# Substitutions in a minibinder against a bacterial cupin domain-containing protein

The target is a bacterial cupin domain-containing protein: MKYTLKNVRTFEICPGFTARFVHSENMTLSFVEVAGGADLPEHAHPHEQVLNMLEGQFELTLDGGKLNLSAGDVVVIPSNMPHAGRALTDCRILDVFQPAREDFKNINVN

The starting minibinder, which serves as the first template: NKERRPMTEEDYKEAKRLGQAYNDAFANKGEKSPEAKEALRKLVEKLNEVDEEDLKYVLWMFI

Backbone model:
């Protein structure tokens, strides 16, 4: 099935983080726009996550270490690994999760 | 959205608890376990009870 991202609804998933989700049977893609200065609190989840930095400057805190990310950087976040972040500029990020995010699929949207 | 309402402090605490319960059940028992499915059902039900604009205060647990 084809998706055109501009027609995919947005969710503000954290203050300053606006996501569009595309779900396959086994994966979820999250296309995130982040406002400069926005913070993502530390959290963890059992889904493996692959963060693809598309635009901007983003500081990712991963397992007690900090990574400065810019366009072209890719980070694998293992299952249950604590992570947090901060956007230094406006950012565009593509997150890929496996398995699919059933928690996001079932949020009723208008 | 006629059935949605502003998130209360109790809604926030419960959404956080349910999200953690889902993650724990998933990690310990598997995504398709009865425990994970029930936790997911309760989490989704809670998330659908509150105003969409308030979801940003709890959804970050899922990214």
């Amino acid at each position: 099935m084809k998706y055109t991202l501009k027609n995919v609804r947005t969710f503000e998933i954290c203050p300053g983080f606006t996501a569009r989700f595309v779900h396959s049977e086994n994966m979820t893609l999250s296309f995130v726009e982040v406002a400069g200065g926005a913070d993502l609190p530390e959290h963890a989840h059992p889904h493996e996550q692959v963060l693809n930095m598309l635009e901007g400057q983003f500081e990712l805190t991963l397992d007690g270490g900090k990574l400065n990310l810019s366009a072209g950087d890719v980070v694998v976040i293992p299952s249950n690994m604590p992570h947090a972040g901060r956007a230094l500029t406006d950012c565009r990020i593509l997150d890929v999760f496996q398995p699919a995010r059933e928690d996001f699929k079932n949020i009723n949207v208008n | 959205n006629k059935e949605r309402r502003p998130m209360t402090e109790e809604d926030y605490k419960e959404a956080k608890r349910l999200g953690q319960a889902y993650n724990d059940a998933f990690a310990n028992k598997g995504e398709k376990s009865p425990e994970a499915k029930e936790a997911l059902r309760k989490l989704v039900e809670k998330l659908n009870e509150v105003d969409e604009e308030d979801l940003k205060y709890v959804l970050w647990m899922f990214i």

All structures and binding effects described here are computed with a model rather than measured.

1. F26H+L55H makes the modelled interaction weaker. F26, in the binder's first helix, rests against target P46, H47 and P99, and histidine keeps those neighbors. Position 55, in the third helix, only grazes the target with either residue. Binder N23 and N48 lose their hydrogen bonds to the target backbone. A polar ring may suit the two prolines less well, but the effects of the substitutions cannot be separated.

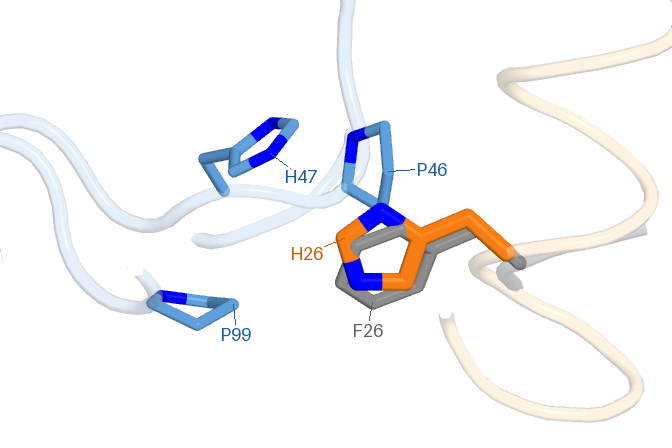
F26H beside target P46, H47 and P99, with the old side chain in gray, the new one in orange and target residues in blue. In every panel, a dashed line is a polar contact in that particular model; the text goes by what most predictions agree on, which may be fewer bonds.

2. V44K+F62Q brings a predicted gain. In the second helix, V44 touches target N106, whereas K44 lies against D103 and hydrogen-bonds to the backbone of E102 and K105. In the third helix, Q62 keeps phenylalanine's backbone bond to target R101 and its contact with F104, and adds a hydrogen bond to D103. Hydrogen-bond donors plausibly suit this acidic stretch, although either substitution could carry the gain. This mutant becomes the template.

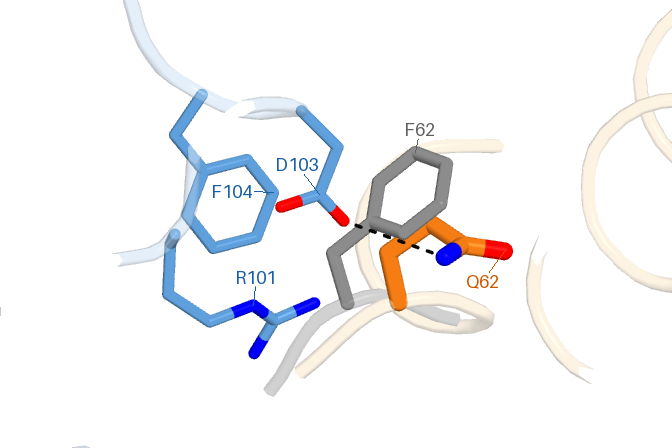
F62Q with target R101, D103 and F104.

3. F26W is disfavored by the calculation. Tryptophan meets the same target residues as phenylalanine, P46, H47 and P99, but binder Q62 loses its hydrogen bond to target D103. The larger ring may shift the binder enough to disturb other contacts without finding a new partner itself.

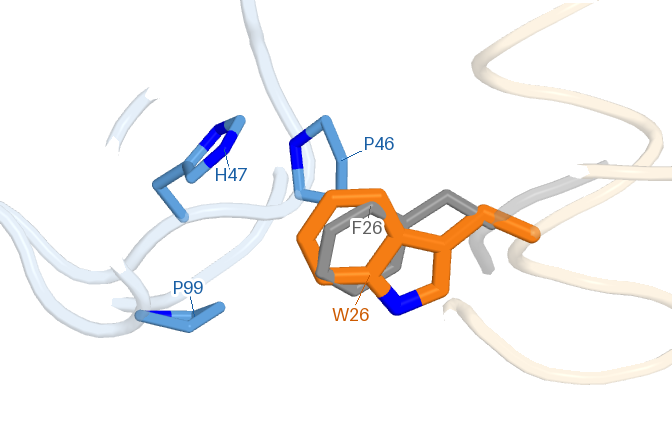
F26W with target P46, H47 and P99.

4. With K56V, predicted binding is weaker. K56, in the third helix, lies along target E12, C14 and P15 and forms a salt bridge with E12. Valine touches the same residues but has no charge, so the missing salt bridge is the likely cost.

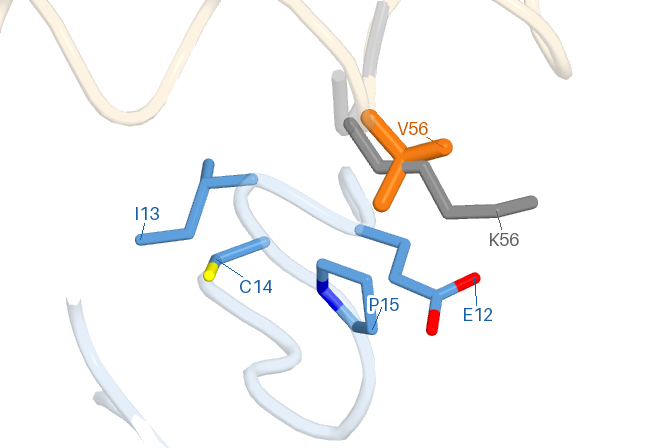
K56V with target E12, I13, C14 and P15.

5. The predicted effect of A27S is positive. Alanine at this first-helix position only brushes target P46 and N80, while the serine hydroxyl forms a hydrogen bond with N80. No other contacts change, which suggests that the gain comes from adding this bond with very little extra bulk. S27 joins the template.

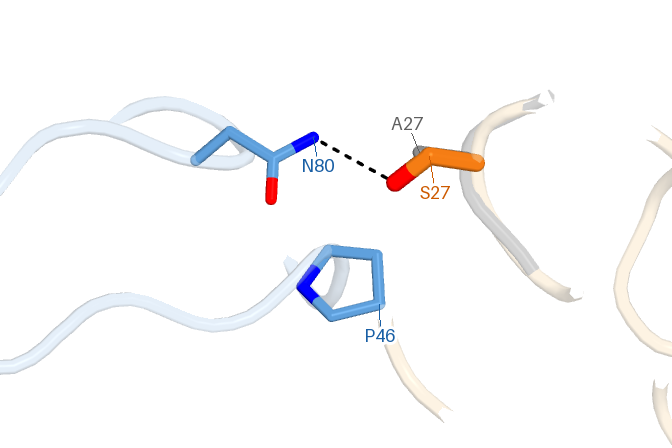
A27S with target P46 and N80.

6. W60Y gives a predicted loss. W60, in the third helix, sits against target C14, P41 and H43, and its backbone hydrogen-bonds to that of I13. Tyrosine keeps none of this and only skims target I107, while binder K56 loses touch with C14 and P15. The broad indole ring appears to hold this helix in place in a way that tyrosine cannot.

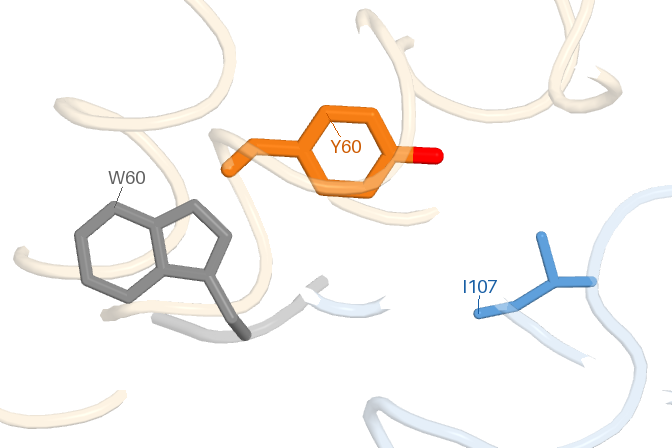
W60Y with target I107, the old binder laid onto the new pose.

7. L40K+L59Y produces a large predicted loss. In the template, L40 in the second helix lies against target E102 and D103, and L59 in the third meets target I13. The model cannot place the mutant reliably, so there are no new contacts to interpret, and neither substitution can be singled out.

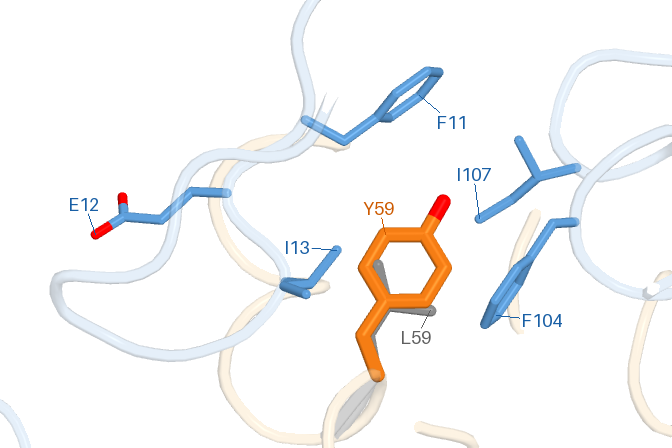
L59Y with target F11, E12, I13, F104 and I107.

8. With L40E, the modelled interaction gets much weaker. Glutamate keeps leucine's contact with target E102 but not with D103, and brings a negative charge close to that of E102. The hydrogen bonds from binder R4 to target N108 and from binder Q62 to target D103 also disappear. Repulsion probably contributes, but lysine here was also part of a strongly disfavored mutant, so the position may need a nonpolar side chain.

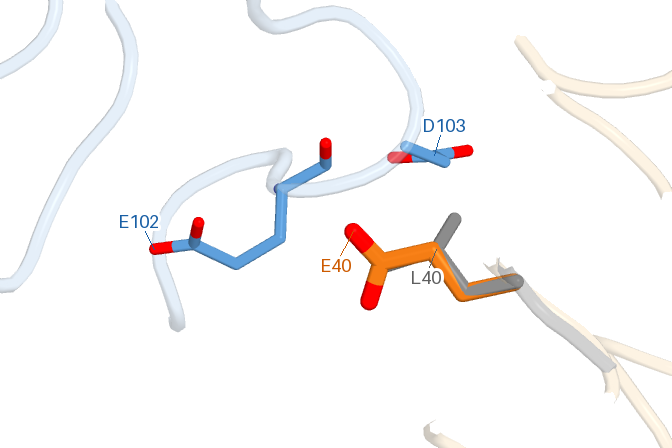
Binder L40E with target E102 and D103.

9. N23Q has a negative predicted effect. Both amides, at this first-helix position, hydrogen-bond to the backbone of target A44 and touch P46, so the local contacts do not explain the result. Elsewhere, binder R4 and Q62 lose their bonds to target N108 and D103, perhaps because the longer side chain alters how the binder sits.

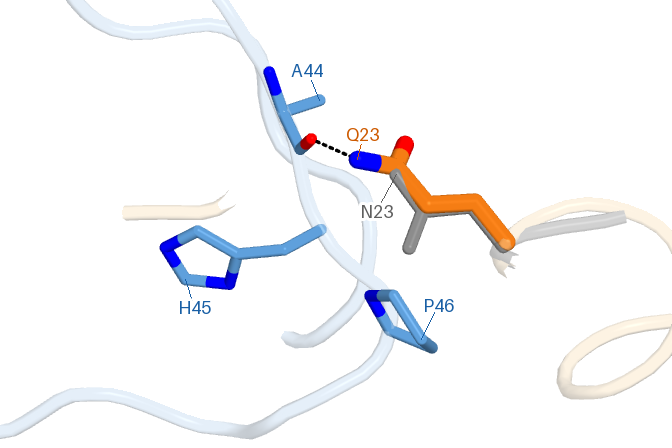
N23Q with target A44, H45 and P46.

10. E31D leaves predicted binding about the same. This binder loop residue touches target P99 in either form, and the shorter aspartate no longer holds its charge close to target E102. That proximity therefore seems to cost little. The template keeps E31.

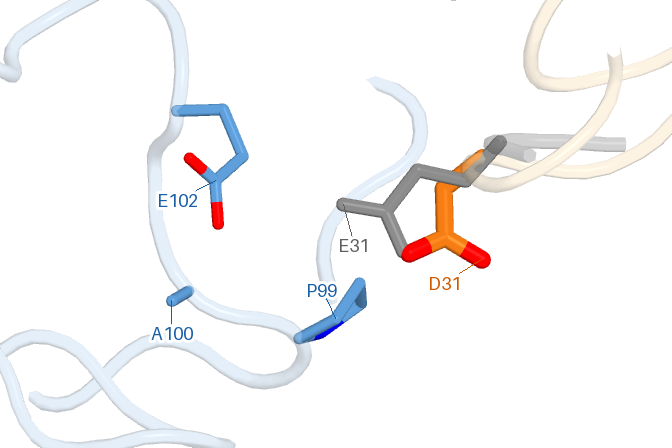
E31D with target P99, A100 and E102.

11. F26L weakens the modelled interaction. Leucine still reaches target P46 but loses H47 and P99, and a new backbone hydrogen bond from binder W60 to target H43 does not compensate. Together with the histidine and tryptophan mutants, this suggests that the site prefers a nonpolar ring of phenylalanine's size.

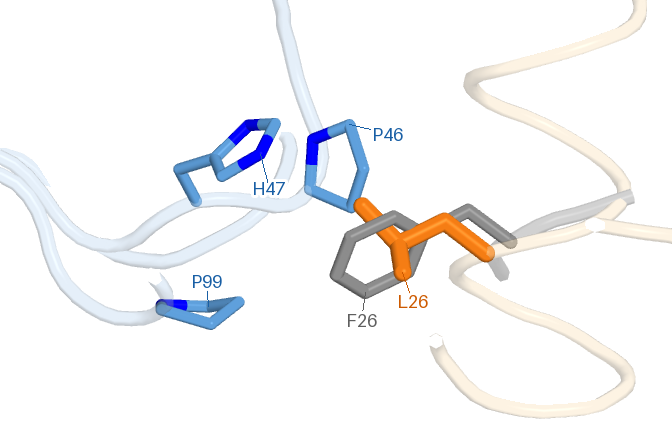
F26L with target P46, H47 and P99.

12. The predicted effect of I63L is neutral. The binder's C-terminal isoleucine contacts target I13 and F104, and its backbone hydrogen-bonds to H43, H45 and H83. Leucine adds side-chain contact with target L40 and H43 but gives up the bond to H83. These changes may offset one another, and the template keeps I63.

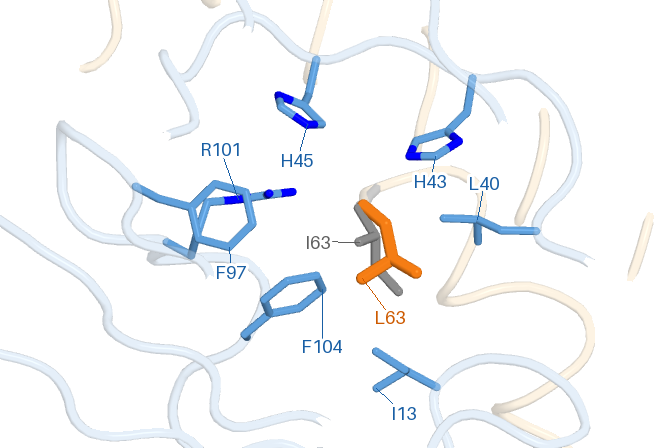
I63L with target I13, L40, H43, H45, F97, R101 and F104.

13. The calculation disfavors K44R+E52D. R44 gains a salt bridge with target E102 but loses lysine's bond to the K105 backbone and its contact with D103. In the third helix, D52 keeps the salt bridge with target R9, leaves F11 and hydrogen-bonds to N108, while binder R4 loses its bond to the N108 backbone. Either substitution could be responsible, and the new polar contacts apparently do not repay those displaced.

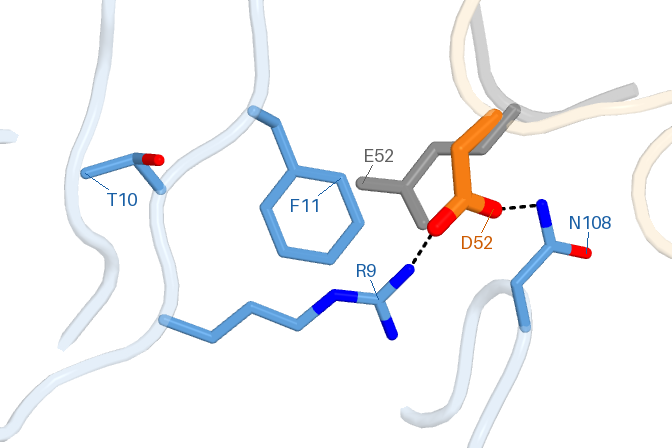
E52D with target R9, T10, F11 and N108.

14. For E31I+L43W, predicted binding is weaker. I31 stays against target P99 and removes the negative charge near E102. In the second helix, W43 makes fuller contact with target D103, which leucine scarcely reaches. Both changes look harmless, so the contacts leave this loss unexplained.

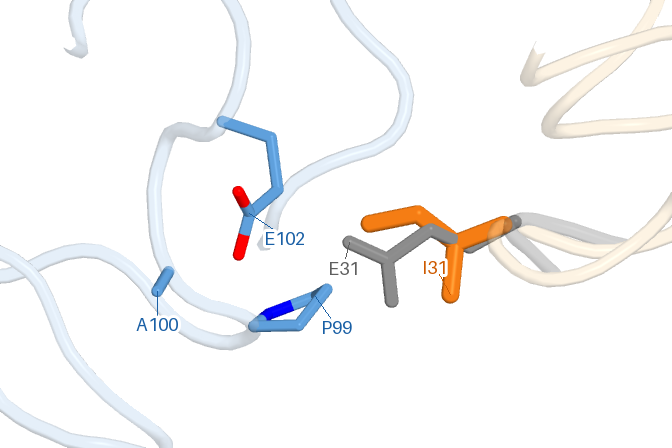
E31I with target P99, A100 and E102.

15. K56H results in a predicted loss. Histidine remains against target E12 and C14 but loses P15 and the salt bridge with E12. Because histidine is mostly uncharged at neutral pH, this agrees with the valine mutant in pointing to the value of a positive charge here.

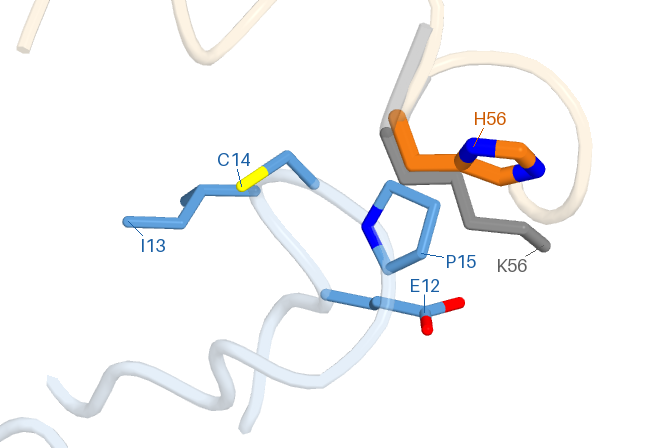
K56H with target E12, I13, C14 and P15.

16. With I63Y, the modelled interaction gets stronger. Tyrosine keeps the contacts with target I13 and F104 and extends to F21, S30, D95 and F97 on the target's strands, forming hydrogen bonds with S30 and D95. Its backbone now bonds to H45 and R101. The pocket offers both aromatic walls and polar partners, which may explain why a ring tipped with a hydroxyl helps where leucine does not. Y63 enters the template.

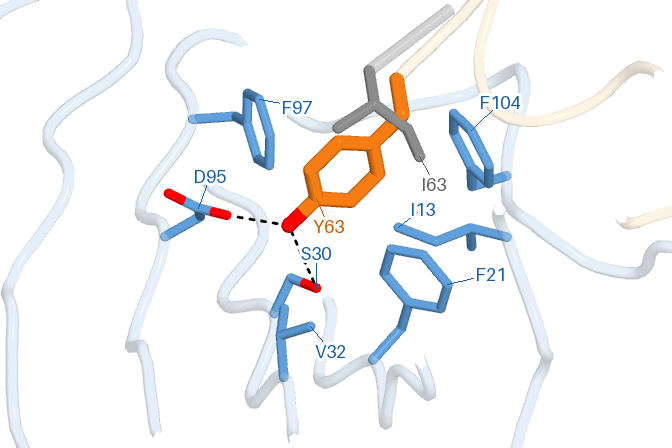
I63Y with target I13, F21, S30, V32, D95, F97 and F104.

17. L55N+L59R is strongly disfavored by the calculation. L59 nestles against target I13 and F104, whereas arginine makes only glancing contact with I13. N55 settles against target N108, and binder K56 no longer lies along E12, C14 and P15. Placing a charge on a hydrophobic patch is a plausible cause, although a contribution from L55N cannot be excluded.

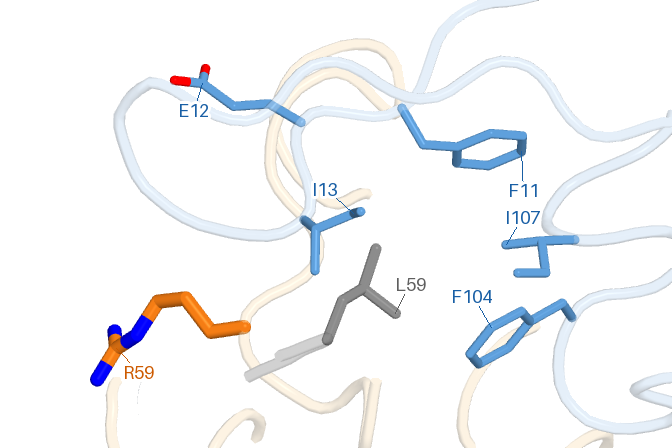
L59R with target F11, E12, I13, F104 and I107.

18. W60N makes predicted binding much weaker. The model finds no dependable placement for this mutant, so its contacts are unknown. A small polar amide presumably cannot cover the surface that tryptophan spans across target C14, P41 and H43, in keeping with the loss predicted for tyrosine.

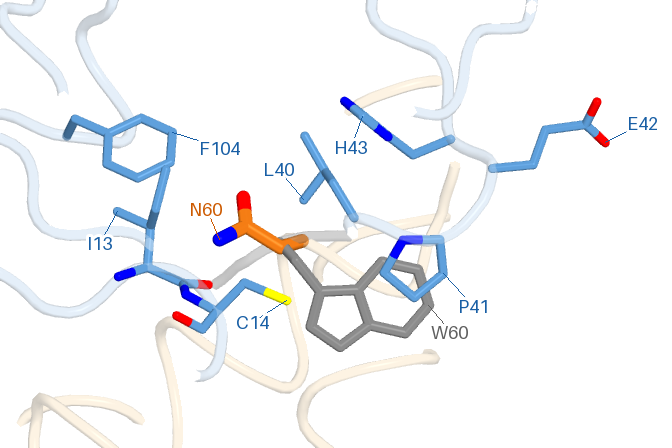
W60N laid onto the template's pose, with target I13, C14, L40, P41, E42, H43 and F104.

The best design is the template from mutant 16, which carries A27S+V44K+F62Q+I63Y. Its predicted binding is much stronger than that of the starting minibinder, and its interface is modelled with confidence.

Its sequence is: NKERRPMTEEDYKEAKRLGQAYNDAFSNKGEKSPEAKEALRKLKEKLNEVDEEDLKYVLWMQY

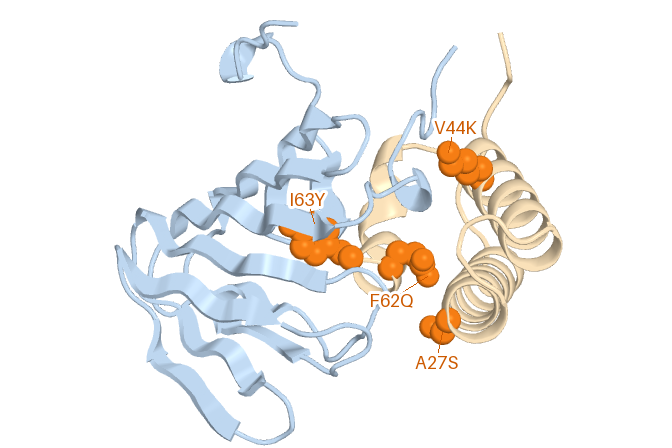
The whole final complex, with the target in pale blue, the binder in pale orange and the side chains that differ from the start as orange spheres.

For this target, the predictions favor a binder anchored by aromatic and nonpolar side chains of well-matched size. Tryptophan at binder position 60 covers target C14, P41 and H43, and phenylalanine at 26 spans P46, H47 and P99. Tyrosine at 63 reaches into the pocket containing target S30 and D95. Leucine appears to suit position 40, and also position 59 against target I13 and F104, though the evidence for 59 comes only from double mutants.

Around these anchors, the calculation favors lysine at 56 to pair with target E12, serine at 27 to bond with N80, and asparagine over glutamine at 23 beside A44. Lysine at 44 and glutamine at 62, tested together, suit the target stretch from R101 to K105. The predictions argue against resizing the rings at 26 and 60, removing the positive charge at 56, and placing an acid at 40 or, less certainly, a positive charge at 40 or 59.